Interviewer: The site has a phenylalanine on a target loop, with both a strand and a helix of the binder against it. The target is a DUF6508 domain-containing protein from Erysipelotrichales, possibly just one domain of it, and the binder is a 94-residue minibinder.

Target: MKKYERLTKYIDEFSCGNSFGEMVIDTKHKGTKDDPKHFPYVKYETTIINFLHDFYDGNYAIEDYLDKGKKISKSIKSGRGINSLSEKELLIYLTWIIRGDRFCDGLLLNRCKDGTVYEILKGLKTYDDRS

Starting binder: MYIITLKFYKKEEQEEYLKKMEEAKKLMGIEVTNIKLEKDEQGVYHIIFDIPGPQLFEAFLMKLAAEDGFSLDEEEIRKAVERYKKLDEEEEKQ

Backbone model:
Amino acid sequence: MKKYERLTKYIDEFSCGNSFGEMVIDTKHKGTKDDPKHFPYVKYETTIINFLHDFYDGNYAIEDYLDKGKKISKSIKSGRGINSLSEKELLIYLTWIIRGDRFCDGLLLNRCKDGTVYEILKGLKTYDDRS
Amino acid sequence: MYIITLKFYKKEEQEEYLKKMEEAKKLMGIEVTNIKLEKDEQGVYHIIFDIPGPQLFEAFLMKLAAEDGFSLDEEEIRKAVERYKKLDEEEEKQ
């Protein structure tokens, strides 16, 4: 198996026009003490959940991702192309998006919608194609 | 009252995060109640809990996010507690 195949097998699932999930808003409960209300959350498509399992099961998460991932995110927002990221930078940025989604609902959803995850996976695939 | 769900893809992270939550709850004096641990049909681990208001959730989440990637000193803890008190006072006046 190629190094990134556990992730890059999902490339077509992240292509433009696909559904990744939706923000769910609780309109059934009052938010009172006796009738608590779900805080808004993202319900991801099953393929996205499977991708996340493969990400963690494949040990792709970069332990020291936080400061470096933040800098990469800022540089992308300032016009740096994802295709200019190194192999390590791609993994750092992906880790930052995935782990950041735990604390910021919708971060991963938005990076799926704008093509960022798709471009990260295409970048990782180029390193597998070298071997 | 809001039901919050935190999601984890590894059981040890769910367990580790529960310990962080109990520690943060104690330090901040936050009414986090009805804590439940689940594993759904898709293999996603959840920590589910109740919290009185969205402002309290934001403060608690900021504390937990800091512990996932930053060390948090006592001054940052005091700032979080003070912000919580101000938000709670404003909510009661409405």

How do they meet?

Designer: That residue is target Phe39. The binder's first strand pairs with the backbone there and at target Lys37, while its helices face target Arg99, Arg102 and Phe103. None of these binders has been made or tested, so structures and outcomes alike are computed.

Interviewer: Each trial alters the parent sequence, the best binder so far. Does it bind better with Tyr2 to Phe, Ala80 to Leu and Leu87 to Val?

Designer: No, it is predicted to bind about the same, so the parent stays. Phe2 lies against target Lys37 and Phe39 as tyrosine does, suggesting the hydroxyl adds little here. In the third helix, Val87 reaches target Lys37 and Leu80 grazes target Asp105.

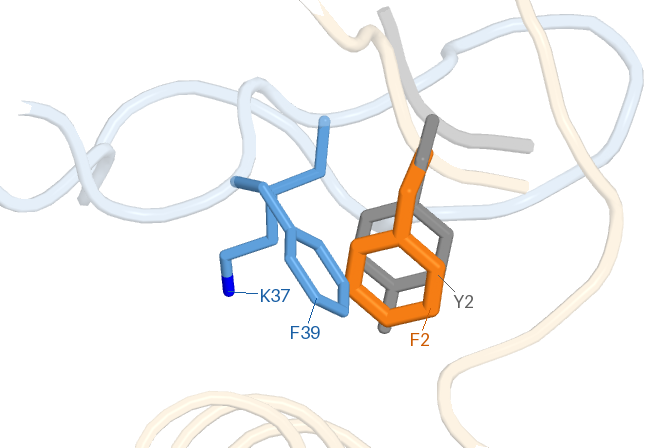
Tyr2 to Phe beside target Lys37 and Phe39, with the old side chain gray, the new one orange and target residues blue. Dashes in these pictures mark polar contacts in a single prediction; the discussion ignores those that don't recur across predictions.

Interviewer: Are Tyr2 to Gln, Val44 to Leu and Ala65 to Leu likely to strengthen binding?

Designer: No, they probably weaken it greatly, and no reliable complex emerges. Gln2 removes a ring from target Lys37 and Phe39, and Leu65 adds bulk where alanine meets target Phe103. Val44 only brushes the target. The cause can't be isolated.

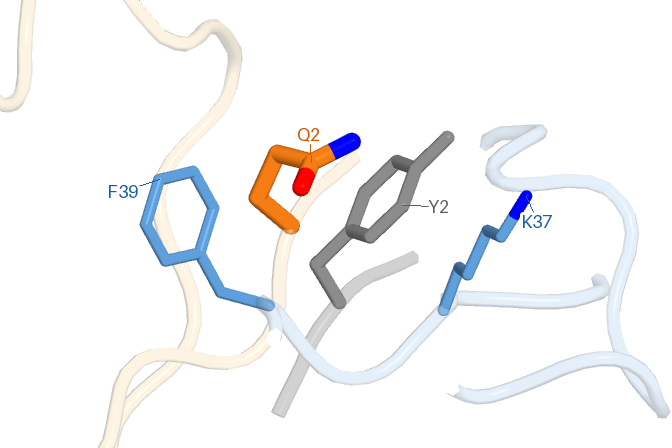
Tyr2 to Gln, with target Lys37 and Phe39.

Interviewer: Do Val44 to Ser, Leu61 to Asp and Asp68 to Asn give a gain in affinity?

Designer: No, they reduce predicted affinity. Neutral Asn68 gives up salt bridges to target Arg99 and Arg102, while Asp61 puts a charge against the greasy ring of target Phe103. Either could be costly. Ser44 remains marginal.

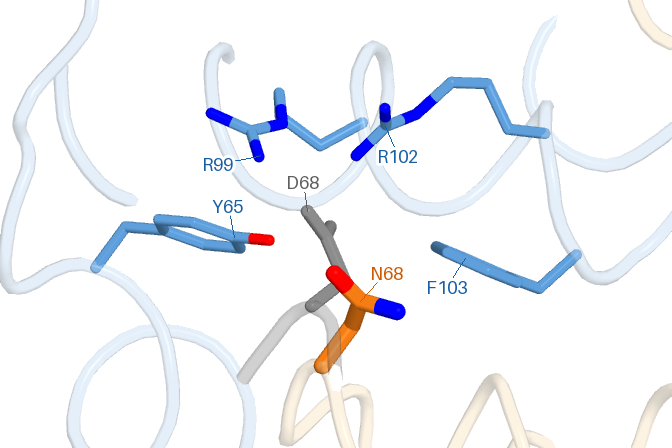
Asp68 to Asn among target Arg99, Arg102 and Phe103.

Interviewer: If we make Gly43 to Asn, Gln55 to Gly and Phe70 to Ala, do we lose affinity?

Designer: No, predicted affinity is kept, though the parent isn't displaced. Loop residue 70 trades target Leu66 for Phe103, so its ring seems dispensable. Positions 43 and 55 have little or no contact either way.

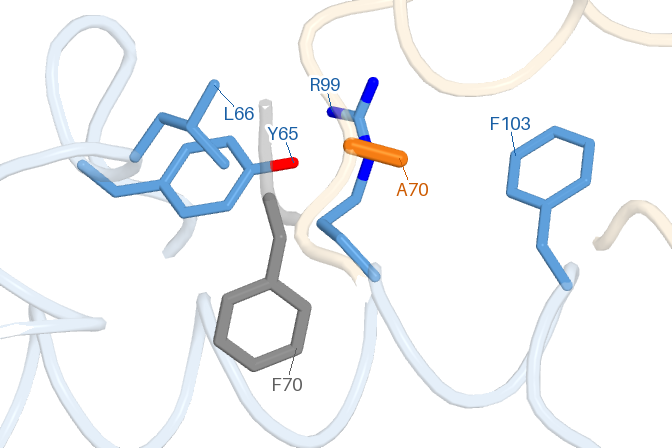
Phe70 to Ala near target Leu66 and Phe103, with the old binder overlaid on the new pose.

Interviewer: Do Lys7 to Phe, Ala65 to Val and Phe70 to Gln make it stick better?

Designer: No, modelled binding stays roughly where it was. Position 7 exchanges hydrogen bonds with target Val42 and Arg102 for packing on Tyr41, perhaps an even trade. Val65 still meets target Phe103, and Gln70 leaves the interface.

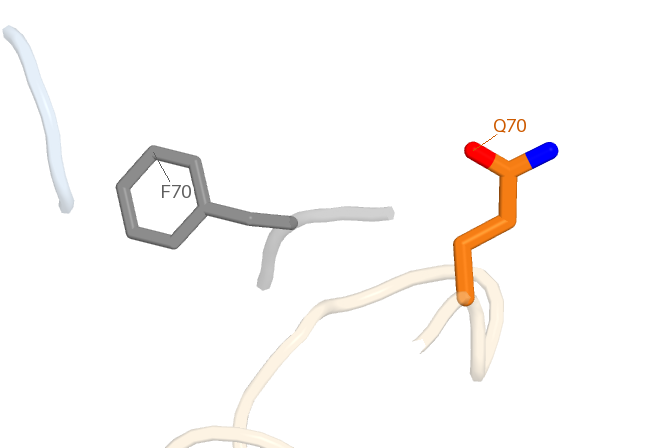
Phe70 to Gln, old binder overlaid on the new pose, with no target residue close enough to draw.

Interviewer: Is binding better with Met1 to Tyr, Tyr2 to Phe and Lys10 to Leu?

Designer: No, the prediction is worse. Tyr1 keeps the backbone pairing and adds target Thr32, Phe2 keeps its partners, and Leu10 still rests on target Tyr56. Those contacts don't explain the drop, though binder Asp68 losing target Arg99 may contribute.

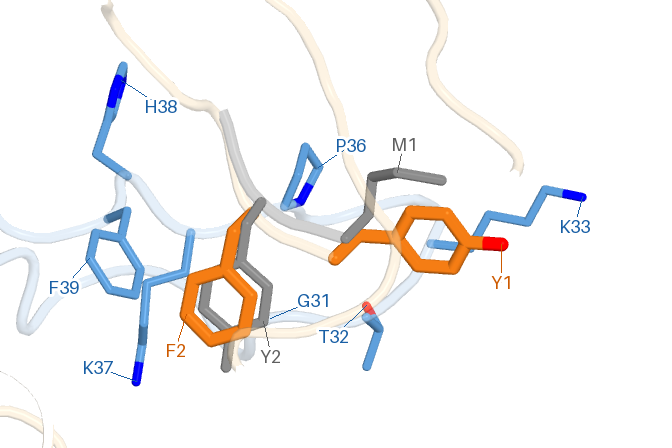
Met1 to Tyr and Tyr2 to Phe along the target loop from Gly31 to Phe39.

Interviewer: Should Phe8 to Gln, Phe57 to Trp and Asp68 to Trp strengthen binding?

Designer: No, they probably weaken it severely, leaving no trustworthy pose. Gln8 takes a ring off target Arg102, Trp57 enlarges the one on target Phe39, and Trp68 cannot form salt bridges with the target arginines. Each is a plausible cost.

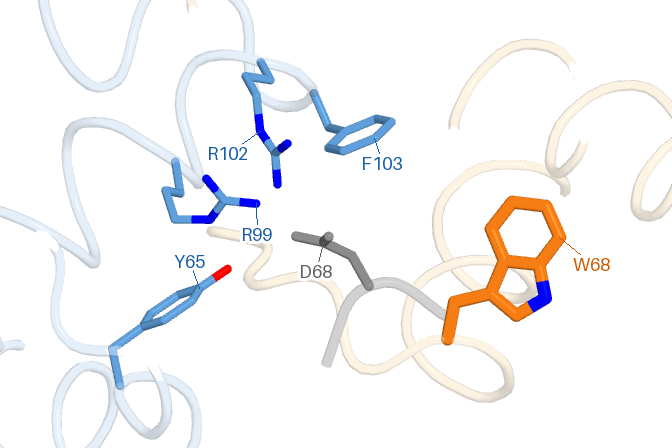
Asp68 to Trp, with target Arg99, Arg102 and Phe103.

Interviewer: Are Ile3 to Arg, Lys10 to Gly and Ala65 to Tyr gain-of-affinity swaps?

Designer: No, computed affinity drops. Arg3 preserves the strand pairing but stops packing on target Lys37. Gly10 has no side chain to offer target Tyr56, and Tyr65 loses target Phe103, perhaps because it is too large to fit there.

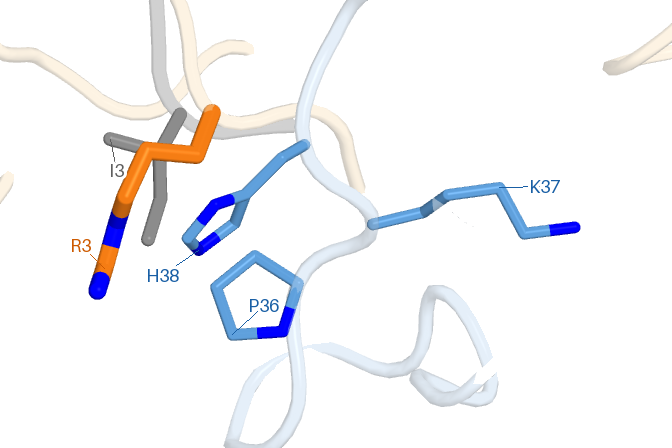
Ile3 to Arg beside target Pro36, Lys37 and His38.

Interviewer: Do we lose affinity with Met1 to Phe, Leu6 to Asn and Tyr17 to His?

Designer: Yes, predicted affinity falls sharply. Phe1 keeps methionine's contacts, but His17, in the first helix, no longer covers target Phe103. Asn6, like leucine, only skims target Arg102, though a polar residue in that strand might unsettle the binder's fold.

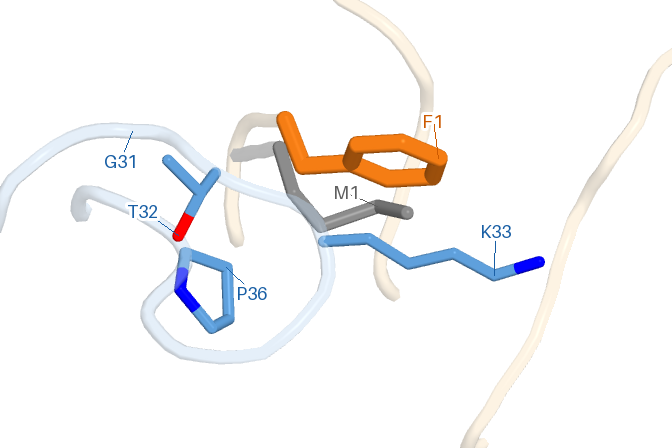
Met1 to Phe near target Gly31, Thr32, Lys33 and Pro36.

Interviewer: Does it stick better with Leu61 to Phe, Leu64 to Ile and Ala65 to Asn?

Designer: No, modelled binding barely moves. Phe61 and Asn65 both stay against target Phe103, and Ile64 gives up only a faint touch. This face of the second helix seems to tolerate some variety while that ring stays covered.

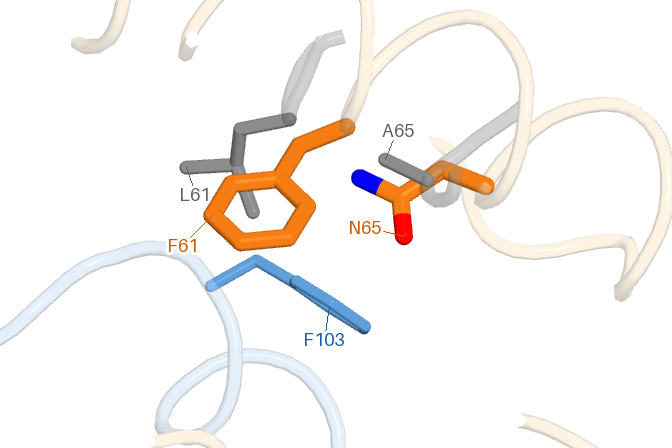
Leu61 to Phe and Ala65 to Asn around target Phe103.

Interviewer: Does it bind better with Glu13 to Asp, Phe57 to Leu and Arg83 to Met?

Designer: Yes, it is predicted to bind better, and all three swaps enter the parent sequence. Met83 lies against target Met23, a hydrophobic match where arginine had no steady partner. Leu57 leaves target Phe39, but binder Leu56 and Ala59 move in. The shorter Asp13 loses salt bridges to target Arg99 and Arg102, and contact with target Phe103 thins. New packing may outweigh those losses, but no single swap earns the credit.

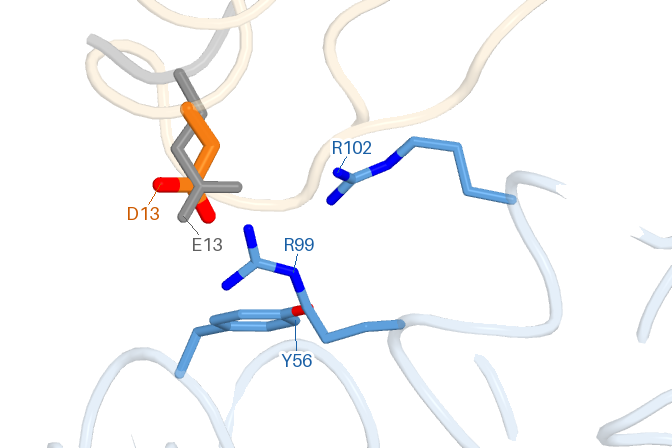
Glu13 to Asp near target Tyr56, Arg99 and Arg102.

Interviewer: Are Tyr2 to Phe, Leu72 to Met and Ala80 to Leu likely to strengthen binding?

Designer: No, they probably weaken it. In this parent, loop residue Leu72 nestles against target Trp96, Phe103 and Cys104, whereas flexible methionine only grazes that patch. Leu80 reaches target Phe39, but the binder shifts, Phe2 loosens from target Lys37, and binder Leu56 loses target Phe39 and Pro40.

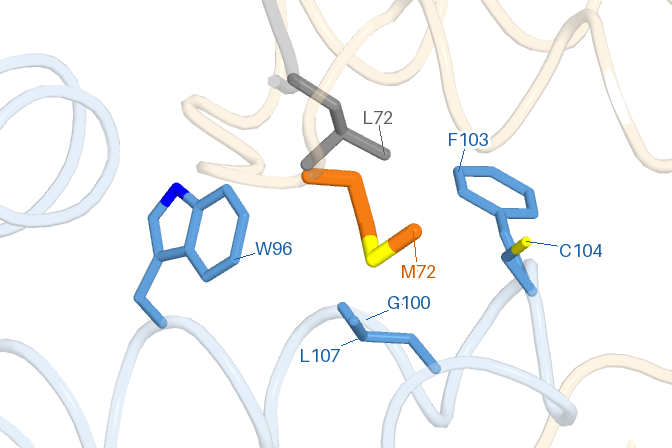
Leu72 to Met beside target Trp96, Phe103 and Cys104.

Interviewer: Do Ile4 to Lys, Tyr17 to Met and Glu91 to Asn bring an affinity gain?

Designer: Yes, predicted affinity improves, and this becomes the parent sequence. Lys4 still lies on target Phe39 and adds a salt bridge to Asp105, as suits a long carbon chain with a charged tip. Met17 meets target Phe103, where this parent's tyrosine touches Arg102. Binder Ile51 and Pro54 also settle onto target Phe39. Together these seem to outweigh Asn91 giving up a salt bridge to target Lys37.

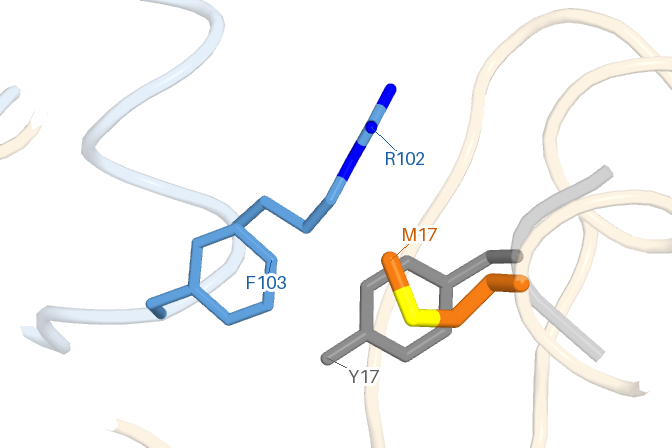
Tyr17 to Met, with target Arg102 and Phe103.

Interviewer: If we make Gly53 to Phe, Leu57 to Tyr and Glu76 to Val, do we lose affinity?

Designer: Yes, computed affinity falls a long way. Val76 keeps target Cys104 but forfeits the salt bridge to Lys77. Phe53 finds no steady partner and may strain a loop suited to glycine. Tyr57 retains target Phe39, which leucine now touches again, and hydrogen-bonds to the backbone of target Phe103, apparently without compensating.

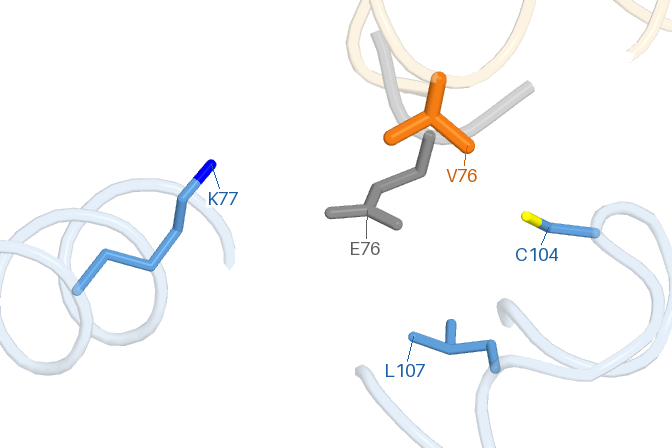
Glu76 to Val near target Lys77, Cys104 and Leu107.

Interviewer: Do Tyr2 to Phe, Leu61 to Lys and Ala65 to Pro make it stick better?

Designer: No, they make modelled binding worse. Positions 61 and 65 both part from target Phe103, and proline may distort their helix. The binder shifts, its Met17 also leaving that ring, and Phe2 loses target Lys37.

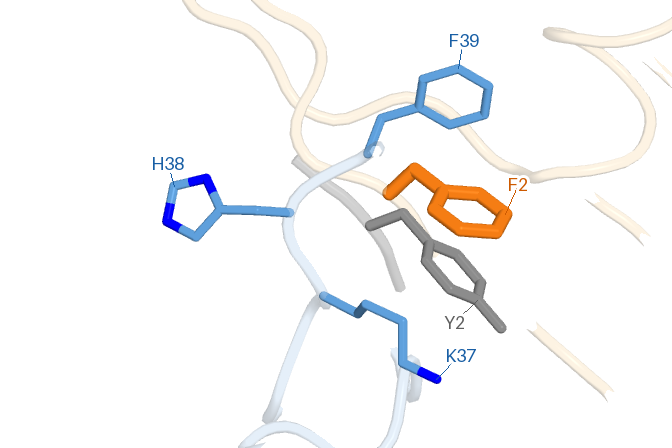
Tyr2 to Phe beside target Lys37, His38 and Phe39.

Interviewer: Is binding better with Tyr2 to Phe, Lys4 to Val and Asp68 to Glu?

Designer: No, it is expected to be worse. Glu68 keeps the salt bridges to target Arg99 and Arg102, so suspicion falls on the strand. Short, uncharged Val4 loses target Asp105 and hardly reaches Phe39, which Phe2 and binder Ile51 also leave.

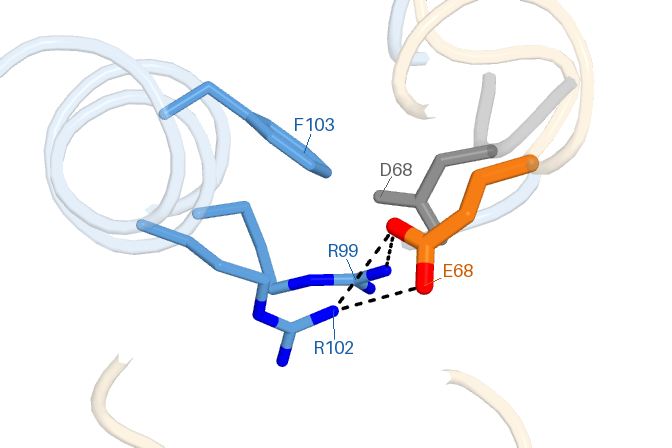
Asp68 to Glu among target Arg99, Arg102 and Phe103.

Interviewer: Are Tyr2 to Leu, Ser71 to Ile and Asn91 to His likely to strengthen binding?

Designer: No, they are probably neutral, so the parent stands. Ile71 trades target Leu66 for Asp67 and Lys70 but keeps the hydrogen bond to target Trp96, which uses the binder's backbone. Leu2 only brushes target Lys37 and Phe39, so a ring there seems optional. His91 stays peripheral.

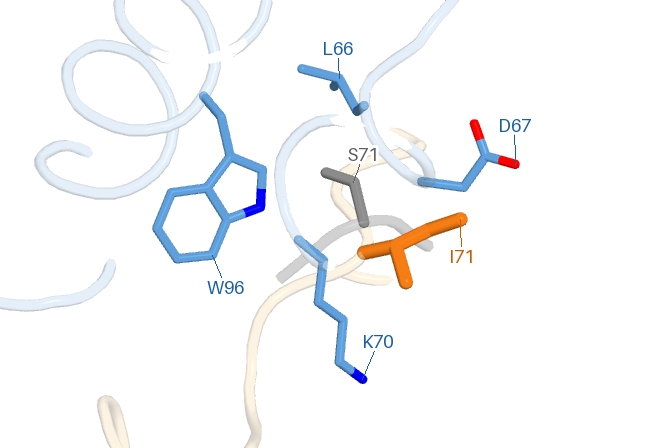
Ser71 to Ile near target Leu66, Asp67, Lys70 and Trp96.

Interviewer: Do Tyr9 to Lys, Met83 to Leu and Tyr84 to Leu raise affinity?

Designer: No, they cut predicted affinity heavily. Lys9 fails to replace the ring's packing on target Ile49, Leu52 and Tyr56. Leu84 keeps target Phe39 and Pro40 but has no hydroxyl to bond with Asp105, and residue 83 moves from target Met23 to Ile25. The pose shifts, and binder Met1 loses its backbone pairing. Either tyrosine could be an anchor.

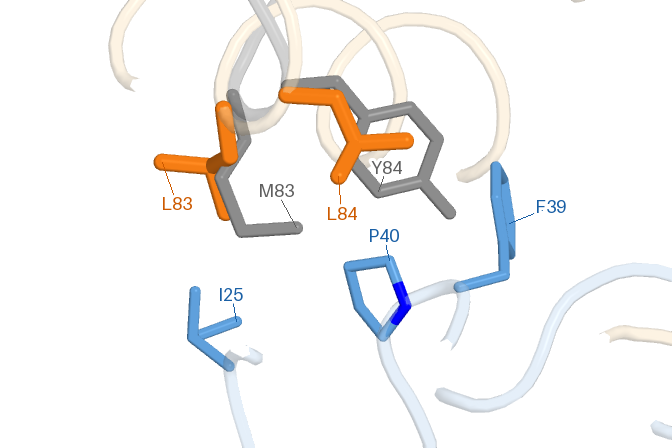
Tyr84 to Leu and Met83 to Leu near target Ile25, Phe39 and Pro40, with the old binder overlaid on the new pose.

Interviewer: Do we lose affinity with Tyr2 to Phe, Lys10 to Val and Pro54 to Asp?

Designer: Yes, the predicted loss is large, with no dependable pose. Asp54 brings a charge to where proline rests on target Phe39, and Val10 shortens the side chain lying on target Tyr56. Both are suspects, but neither is isolated.

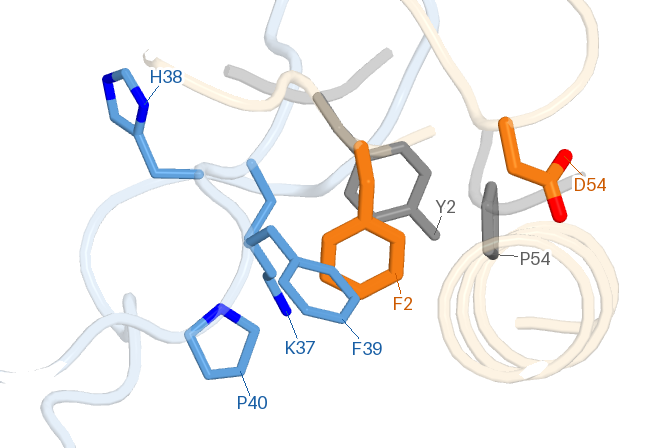
Tyr2 to Phe and Pro54 to Asp around target Lys37, Phe39 and Pro40.

Interviewer: Which design comes out best?

Designer: The one carrying Ile4 to Lys, Glu13 to Asp, Tyr17 to Met, Phe57 to Leu, Arg83 to Met and Glu91 to Asn. It is predicted to bind far better than the start, with a confidently modelled interface in which Asp13 again pairs with target Arg102.

Final binder: MYIKTLKFYKKEDQEEMLKKMEEAKKLMGIEVTNIKLEKDEQGVYHIIFDIPGPQLLEAFLMKLAAEDGFSLDEEEIRKAVEMYKKLDEENEKQ

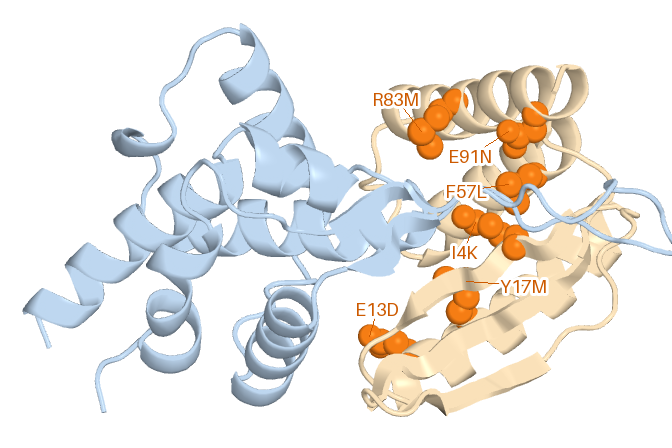
The whole final complex, target pale blue and binder pale orange, with side chains that differ from the start as orange spheres.

Interviewer: What does this target want from a binder?

Designer: The predictions favor a strand pairing with the backbone of target Lys37 and Phe39, and nonpolar cover for two target rings. Binder Tyr2, Ile51, Pro54, Leu57 and Tyr84 surround Phe39, while binder Met17 and a modest side chain at 65 meet Phe103. Further packing comes from binder Tyr9 on the target helix bearing Tyr56, and binder Met83 on target Met23.

Around these, they favor complementary polar groups: an acid at binder 68 for target Arg99 and Arg102, another at 76 for target Lys77, and binder Lys4 and Tyr84 for target Asp105. Since the swaps come in groups, each preference is an inference. The predictions argue against charges at binder 54 or 61, a large residue or proline at 65, and removing the acids at 68 and 76 or the tyrosines at 9 and 84.